Researcher: A tyrosine sits on a helix of our target, a Micromonosporaceae chorismate mutase, amid hydrophobic and charged side chains. The binder is a 74-residue minibinder.

Target sequence: MTTGVTALPPEKFAPDPAGGPCDPLDDLLITLLIDRTLRARDHHAARCEAGLPARKMAWEYAMVKRYAARLGPNGAEIARAVLALAHSGESLPPAA

Starting binder: MSNKELIKKFFEVMKERQPKTEDELDRALQQVIAEVAALEPSPSKKKALKEFLMDLSEGYKGGDKKEFERFALA

Predicted structure:
């Protein structure tokens, strides 16, 4: 059965593109998350080398509050996930 | 003693003492330090333990105590 013969909106006959309109922003966010994660892990290692606990809990908690203040309660959840990424021992996806 | 055990001990003392002023908080902090640092013979590990507990005290002052406890134990 053919689609309607009237001038329908072009998107009815166009497949969705392979990527979404926010993909460039998500690429930037991912880049920043990788950079933040590597910097945090380096800092944790440097603290351990100095005989200090790897994490500074007051700074991490202040970060969570800052995210929540700027982004609302979902910002606190985002902040916790960012911290979890930095604390995990998992390798980041390989560049190659 | 693990970091989670230290965090639990810290909050047990805070709940027991219910510090309202910075002087009261400092006394509660010194109690936790005294109780756990005396069991640690290494000077470098004592330093790290004291720094960890001072860090928790700083976070405890900075906001909602129950919210901080959940964060610290997560």
């Amino acid at each position: 059965m053919t689609t309607g013969v009237t001038a329908l909106p072009p998107e009815k006959f166009a497949p969705d593109p392979a990527g979404g309109p926010c993909d460039p922003l998500d690429d930037l966010l991912i880049t920043l998350l990788i950079d933040r994660t590597l910097r945090a892990r380096d800092h944790h290692a440097a603290r351990c080398e100095a005989g200090l606990p790897a994490r500074k809990m007051a700074w991490e908690y202040a970060m969570v509050k800052r995210y929540a203040a700027r982004l609302g309660p979902n910002g606190a959840e985002i902040a916790r996930a960012v911290l979890a990424l930095a604390h995990s021992g998992e390798s980041l996806p390989p560049a190659a | 003693m693990s970091n989670k055990e230290l965090i639990k001990k810290f909050f047990e003392v805070m709940k027991e003492r219910q510090p309202k002023t910075e002087d009261e908080l400092d006394r509660a902090l010194q109690q936790v330090i005294a109780e756990v640092a005396a069991l640690e013979p290494s000077p470098s590990k004592k330093k790290a333990l004291k720094e960890f507990l001072m860090d928790l005290s700083e976070g405890y002052k900075g906001g909602d105590k129950k919210e901080f406890e959940r964060f610290a134990l997560a």

Modeller: Every structure and binding outcome here is predicted, and none is measured. Each design makes swaps in the template, the best binder so far.

Researcher: The starting binder has no reliable pose, so no contacts to go on. Does N3W/F52V/G62S weaken binding?

Modeller: No, it is predicted to strengthen it, and becomes the template. Trp3 in helix 1 lies against target Leu52 and Pro53. In helix 3, Val52 meets that proline and Ser62 hydrogen-bonds to target Lys65. Covering a hydrophobic loop may help, though no swap is isolated.

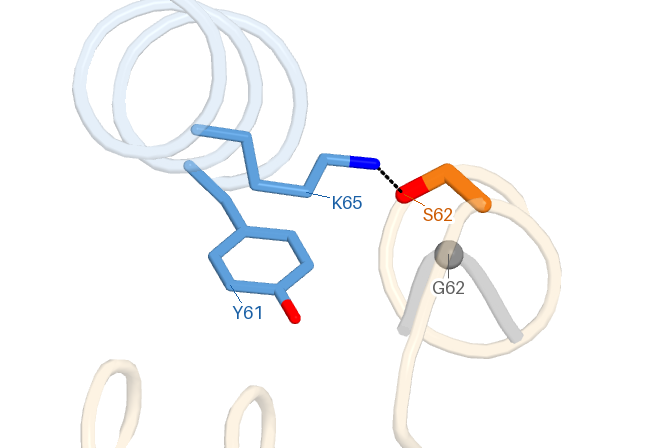
G62S near target Tyr61 and Lys65, with the old side chain gray, the new one orange and target residues blue. Throughout, dashed lines are the polar contacts of just the one model drawn; a bond that most other predictions lack is treated as absent in the text.

Researcher: Besides Ser62's bonds, helix 4 has Glu67 hydrogen-bonding to target Tyr61, and Phe71 against target Glu60, Tyr61, Val64 and Leu83. Tell me plainly whether S62Q/E67Y/F71Y helps or harms.

Modeller: It harms predicted binding badly, leaving no dependable pose. Larger side chains may disrupt the hydrogen bonds, and a hydroxyl at 71 may suit its greasy surroundings poorly.

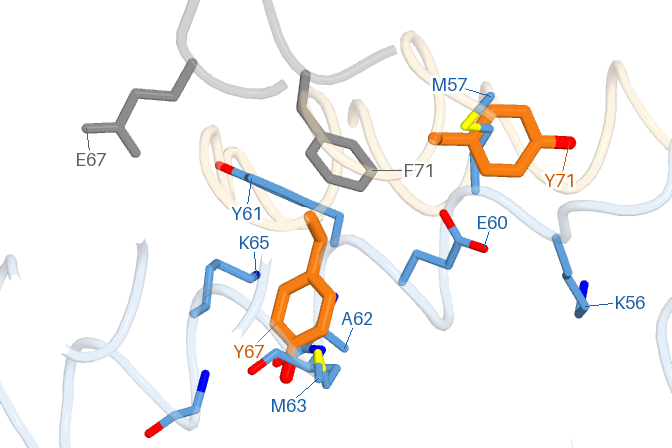
F71Y and E67Y laid onto the earlier pose, near target Glu60, Tyr61 and Lys65.

Researcher: Leu39, in helix 2, has no lasting target contact. How's binding affected by L39E?

Modeller: Positively, in the prediction, so Glu39 joins the template. It makes no lasting contact either, so the interface doesn't explain the gain.

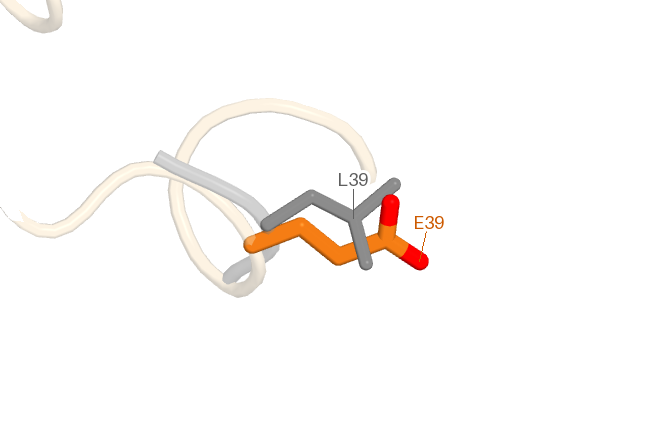
L39E, with no target residue close enough to draw.

Researcher: In helix 3, Ala48 grazes target Gly51 and Leu52, Glu51 rests on that leucine, and Leu56 on target Met57. Is A48P/E51I/L56A a better binder than the template?

Modeller: No, it is predicted to be far poorer, with no clear pose. Proline may break the helix, and alanine offers the methionine less surface.

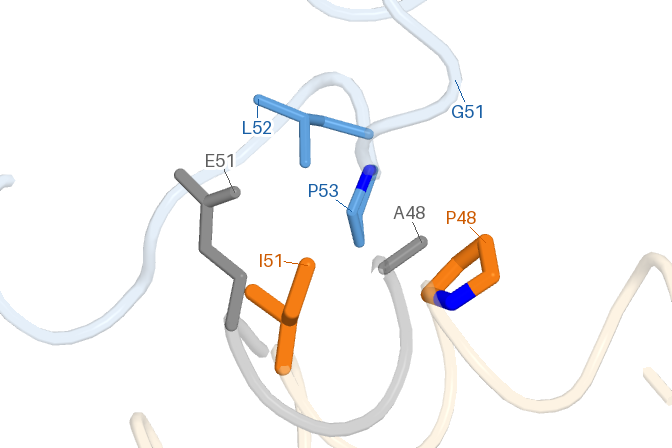
E51I and A48P near target Gly51, Leu52 and Pro53.

Researcher: Asp55, in helix 3, salt-bridges target Lys56 and hydrogen-bonds to the backbone of Met57 and Ala58. Phe68, in helix 4, lies against target Met57 and Tyr61. Does E51M/D55M/F68G weaken binding?

Modeller: Yes, severely, by prediction, and the pose becomes uncertain. Methionine cannot reproduce aspartate's polar bonds, and glycine removes a whole ring. Either could suffice.

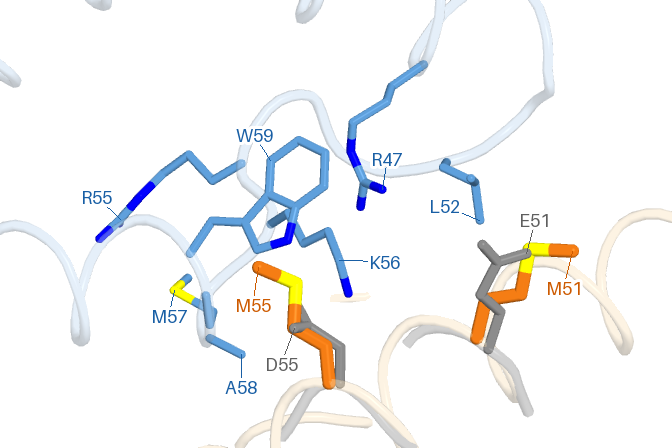
D55M and E51M laid onto the earlier pose, near target Arg47, Lys56, Met57 and Ala58.

Researcher: W3A/E51D/D55E changes both those acids and the tryptophan on target Leu52 and Pro53. Help or harm?

Modeller: Great harm is predicted, and no placement is trustworthy. The charges are unchanged, so the acids' reach may matter, or losing the tryptophan may account for it all.

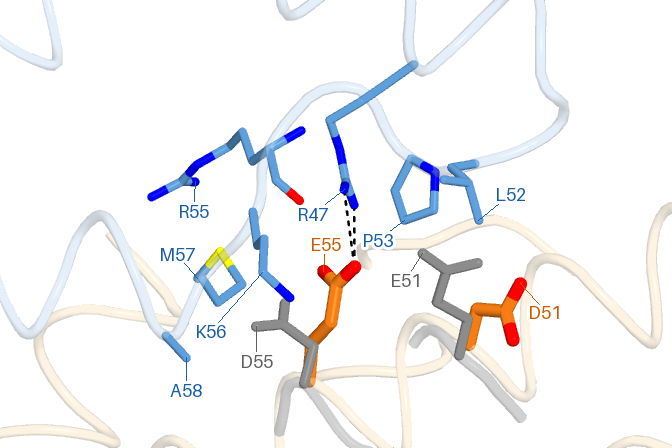
D55E and E51D near target Arg47, Leu52, Lys56 and Met57.

Researcher: Glu58, in helix 3, rests on target Ala58. How's binding affected by W3L/E58P/F68Y, which also alters the rings on target Pro53 and Tyr61?

Modeller: Very negatively, as modelled, with no settled pose. Leucine covers less than tryptophan, proline may distort the helix, and the new hydroxyl may lack room.

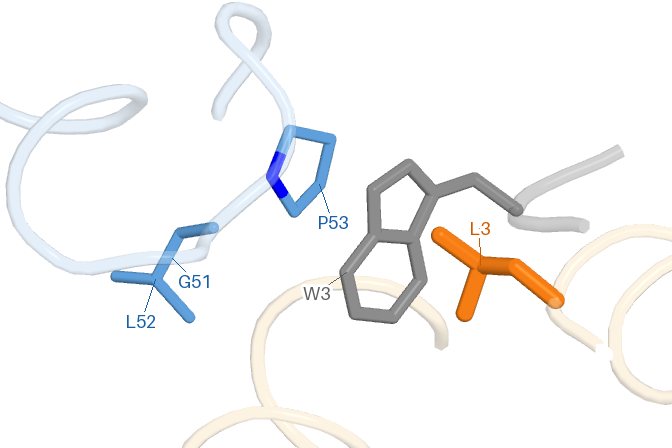
W3L laid onto the earlier pose, near target Gly51, Leu52 and Pro53.

Researcher: Loop residue Asp64 brushes target Tyr61, while Leu56 covers target Met57 and Phe71 reaches target Val64. Does L56W/D64Y/F71N beat the template?

Modeller: No, its predicted binding is much poorer and its pose unresolved. Tryptophan may crowd the methionine, while asparagine puts a polar group on a largely hydrophobic patch.

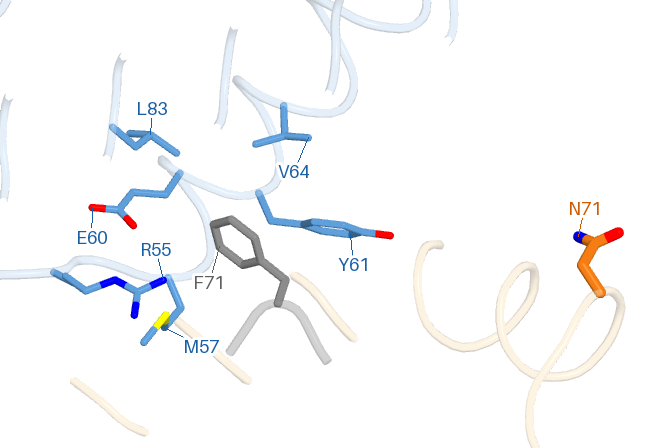
F71N laid onto the earlier pose, near target Glu60, Tyr61, Val64 and Leu83.

Researcher: Leu49 and Ser57, in helix 3, make no consistent target contact, unlike Phe71 on that patch. Does L49Q/S57Y/F71L weaken binding?

Modeller: No, predicted binding strengthens, and this becomes the template. Leu71 gives up target Leu83 but keeps Glu60, Tyr61 and Val64, and its backbone hydrogen-bonds to target Arg55. The binder's Arg70 gains a salt bridge to target Glu77 and lies against the like-charged Arg80. A smaller hydrophobe may let helix 4 settle better, though Gln49 and Tyr57, still without consistent contacts, could contribute.

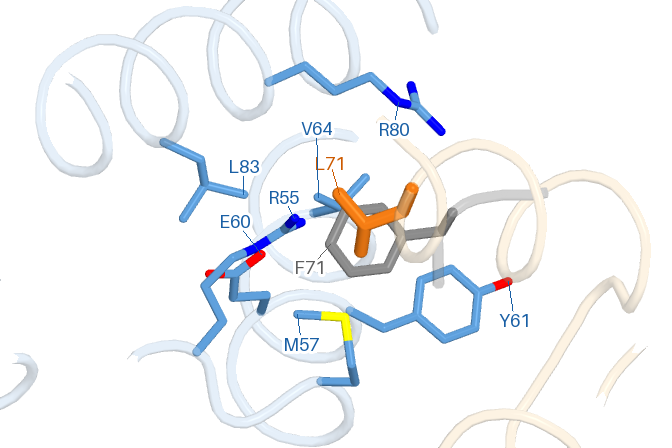
F71L near target Arg55, Glu60, Tyr61, Val64 and Leu83.

Researcher: V52I/D55L/L71F changes the valine on target Pro53, the aspartate at target Lys56 and that new leucine. Plainly, does it help or harm?

Modeller: It harms predicted binding greatly, and no firm pose remains. Phe71 is compatible with earlier templates, so I suspect the loss of Asp55's polar bonds most.

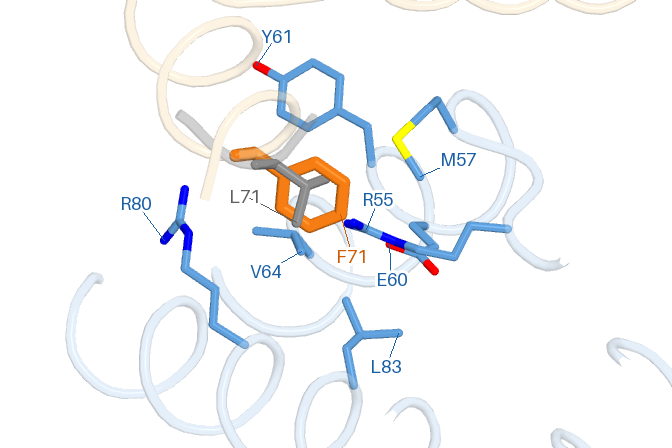
L71F laid onto the earlier pose, near target Arg55, Tyr61, Val64 and Leu83.

Researcher: What does E51Y/D55R/F68Y do to binding? The old residues meet target Leu52, Lys56 and Tyr61, respectively.

Modeller: The computed effect is strongly negative, without a credible pose. Arginine puts positive charge beside the target's lysine, a likely repulsion, though either tyrosine could also hurt.

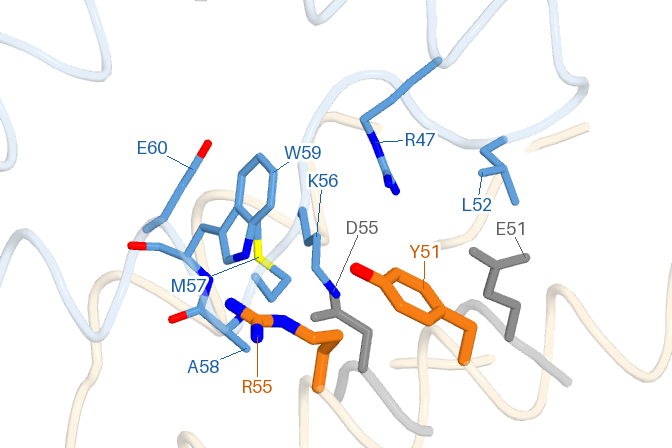
D55R and E51Y laid onto the earlier pose, near target Arg47, Leu52 and Lys56.

Researcher: Lys47 in helix 3 and Lys65 in helix 4 have no stable target contacts, and Val52 touches target Pro53. Is K47E/V52L/K65P the better binder?

Modeller: Yes, it is predicted to be, and it takes over as template. The binder's Leu52 stays on the proline, while Glu47 and Pro65 have no stable contacts. Glu51 gains salt bridges to target Arg47 and Lys56, and Glu67's backbone bonds to target Arg80, although Ala72 loosens from target Met57. Shedding positive charge may suit this basic site, but the credit can't be divided.

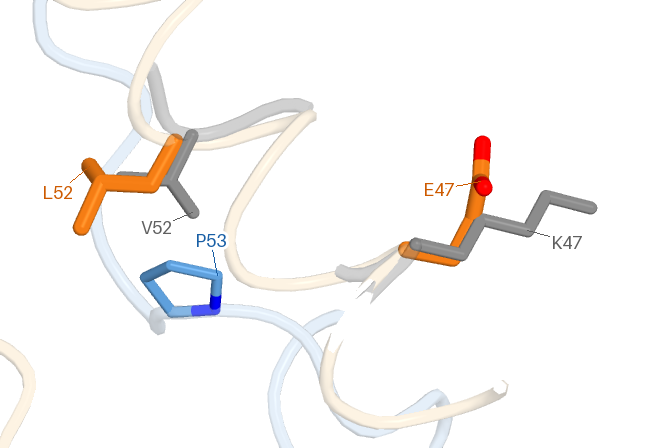
V52L and K47E, with target Pro53.

Researcher: In the binder's loop, Gly63 skims target Tyr61 and Lys65, and Asp64's backbone now bonds to that tyrosine. Ala72, in helix 4, grazes target Arg55 and Met57. Does G63E/D64K/A72V weaken binding?

Modeller: Yes, sharply, according to the prediction, which finds no convincing pose. The turn may need glycine's flexibility, and lysine adds positive charge near target Lys65.

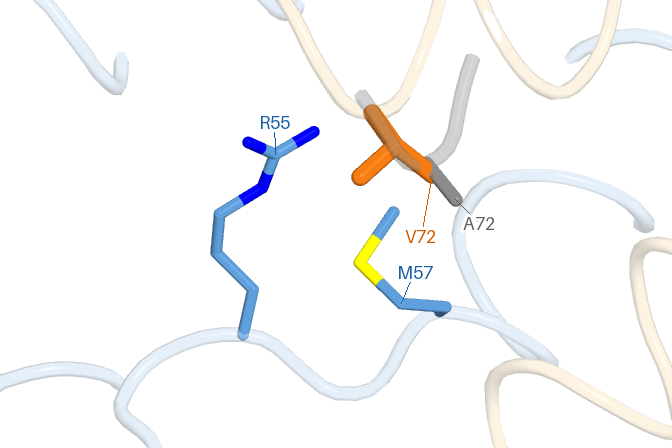
A72V near target Arg55 and Met57.

Researcher: Glu67 both packs against and hydrogen-bonds to target Tyr61, and its backbone holds target Arg80. Does E67W help or harm?

Modeller: It harms predicted binding heavily, and this swap alone leaves the pose in doubt. A bulky ring probably cannot replace glutamate's bond to the tyrosine, which also fits the earlier design containing E67Y.

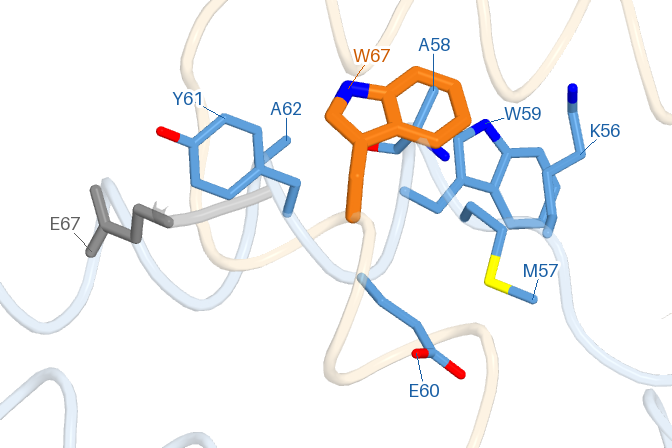
E67W laid onto the earlier pose, near target Met57, Glu60 and Tyr61.

Researcher: Gly59, in helix 3, just reaches target Ala58 and Tyr61. Leu52 covers target Pro53, and Asp55 pairs with target Lys56. How does binding respond to L52K/D55Q/G59I?

Modeller: Very negatively, the prediction says, with no reliable placement. Glutamine loses the salt bridge, lysine brings charge to a hydrophobic contact, and isoleucine may not fit where glycine does.

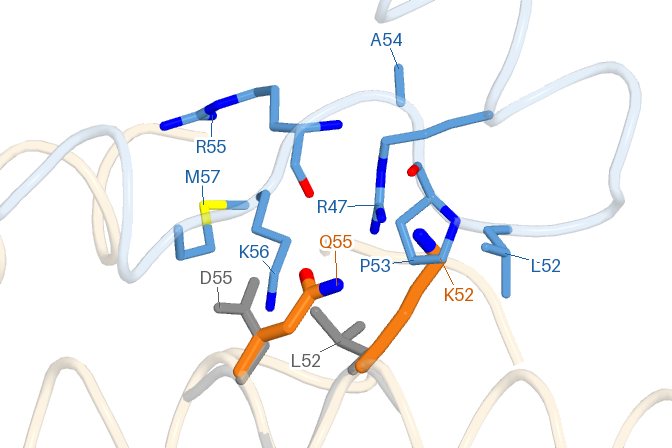
D55Q and L52K laid onto the earlier pose, near target Pro53, Lys56 and Met57.

Researcher: G59K/F68D/R70I changes that glycine, the ring on target Met57 and Tyr61, and the arginine paired with target Glu77. Is it better than the template?

Modeller: No, it is predicted to bind far worse, with no secure pose. Lost hydrophobic packing, a broken salt bridge and crowding at 59 are all plausible causes.

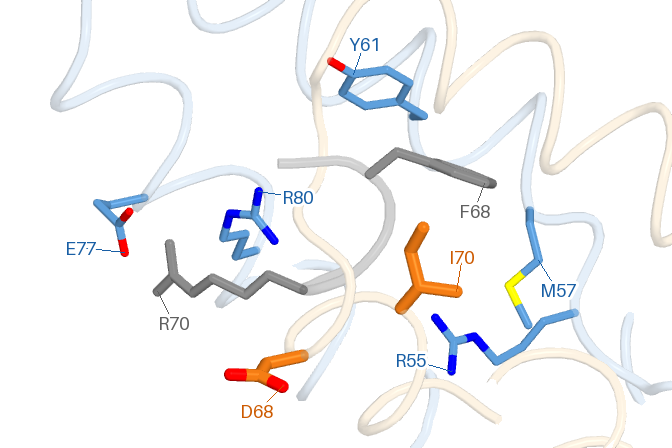
R70I and F68D laid onto the earlier pose, near target Met57, Tyr61, Glu77 and Arg80.

Researcher: Which design is best overall?

Modeller: The template carrying N3W/L39E/K47E/L49Q/F52L/S57Y/G62S/K65P/F71L. It has a confident interface and far better predicted binding than the start.

Final binder: MSWKELIKKFFEVMKERQPKTEDELDRALQQVIAEVAAEEPSPSKKEAQKELLMDLYEGYKSGDPKEFERLALA

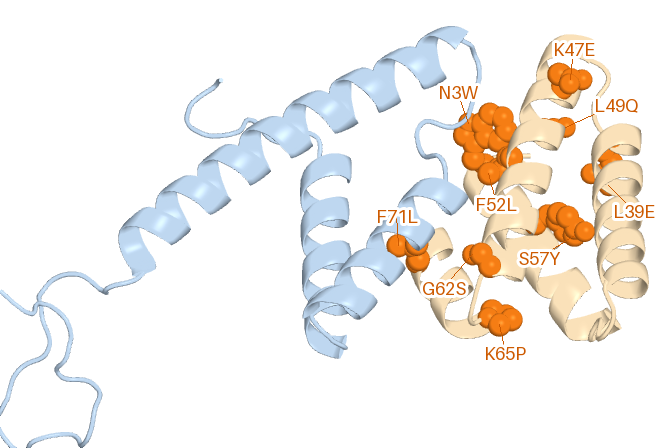
The final complex, target pale blue and binder pale orange, with side chains that differ from the start as orange spheres.

Researcher: What does this target want from a binder?

Modeller: The predictions favor hydrophobic cover: Trp3 and Leu52 on the target's loop around Pro53, Leu56 and Phe68 on its Met57, and Phe68 and Leu71 around its Tyr61. They favor acids too: Glu51 for target Arg47 and Lys56, Asp55 for that lysine and the backbone just beyond, and Glu67 for the tyrosine. Ser62 and Arg70 add polar links to target Lys65 and Glu77.

They disfavor a bulky ring at 67, the clearest lesson because that swap stands alone. Designs that replace Asp55 or Phe68, shrink Trp3, enlarge Gly59, put polar groups at 71 or add proline to helix 3 also fare badly, but those swaps always come with others, so their individual costs remain inferences.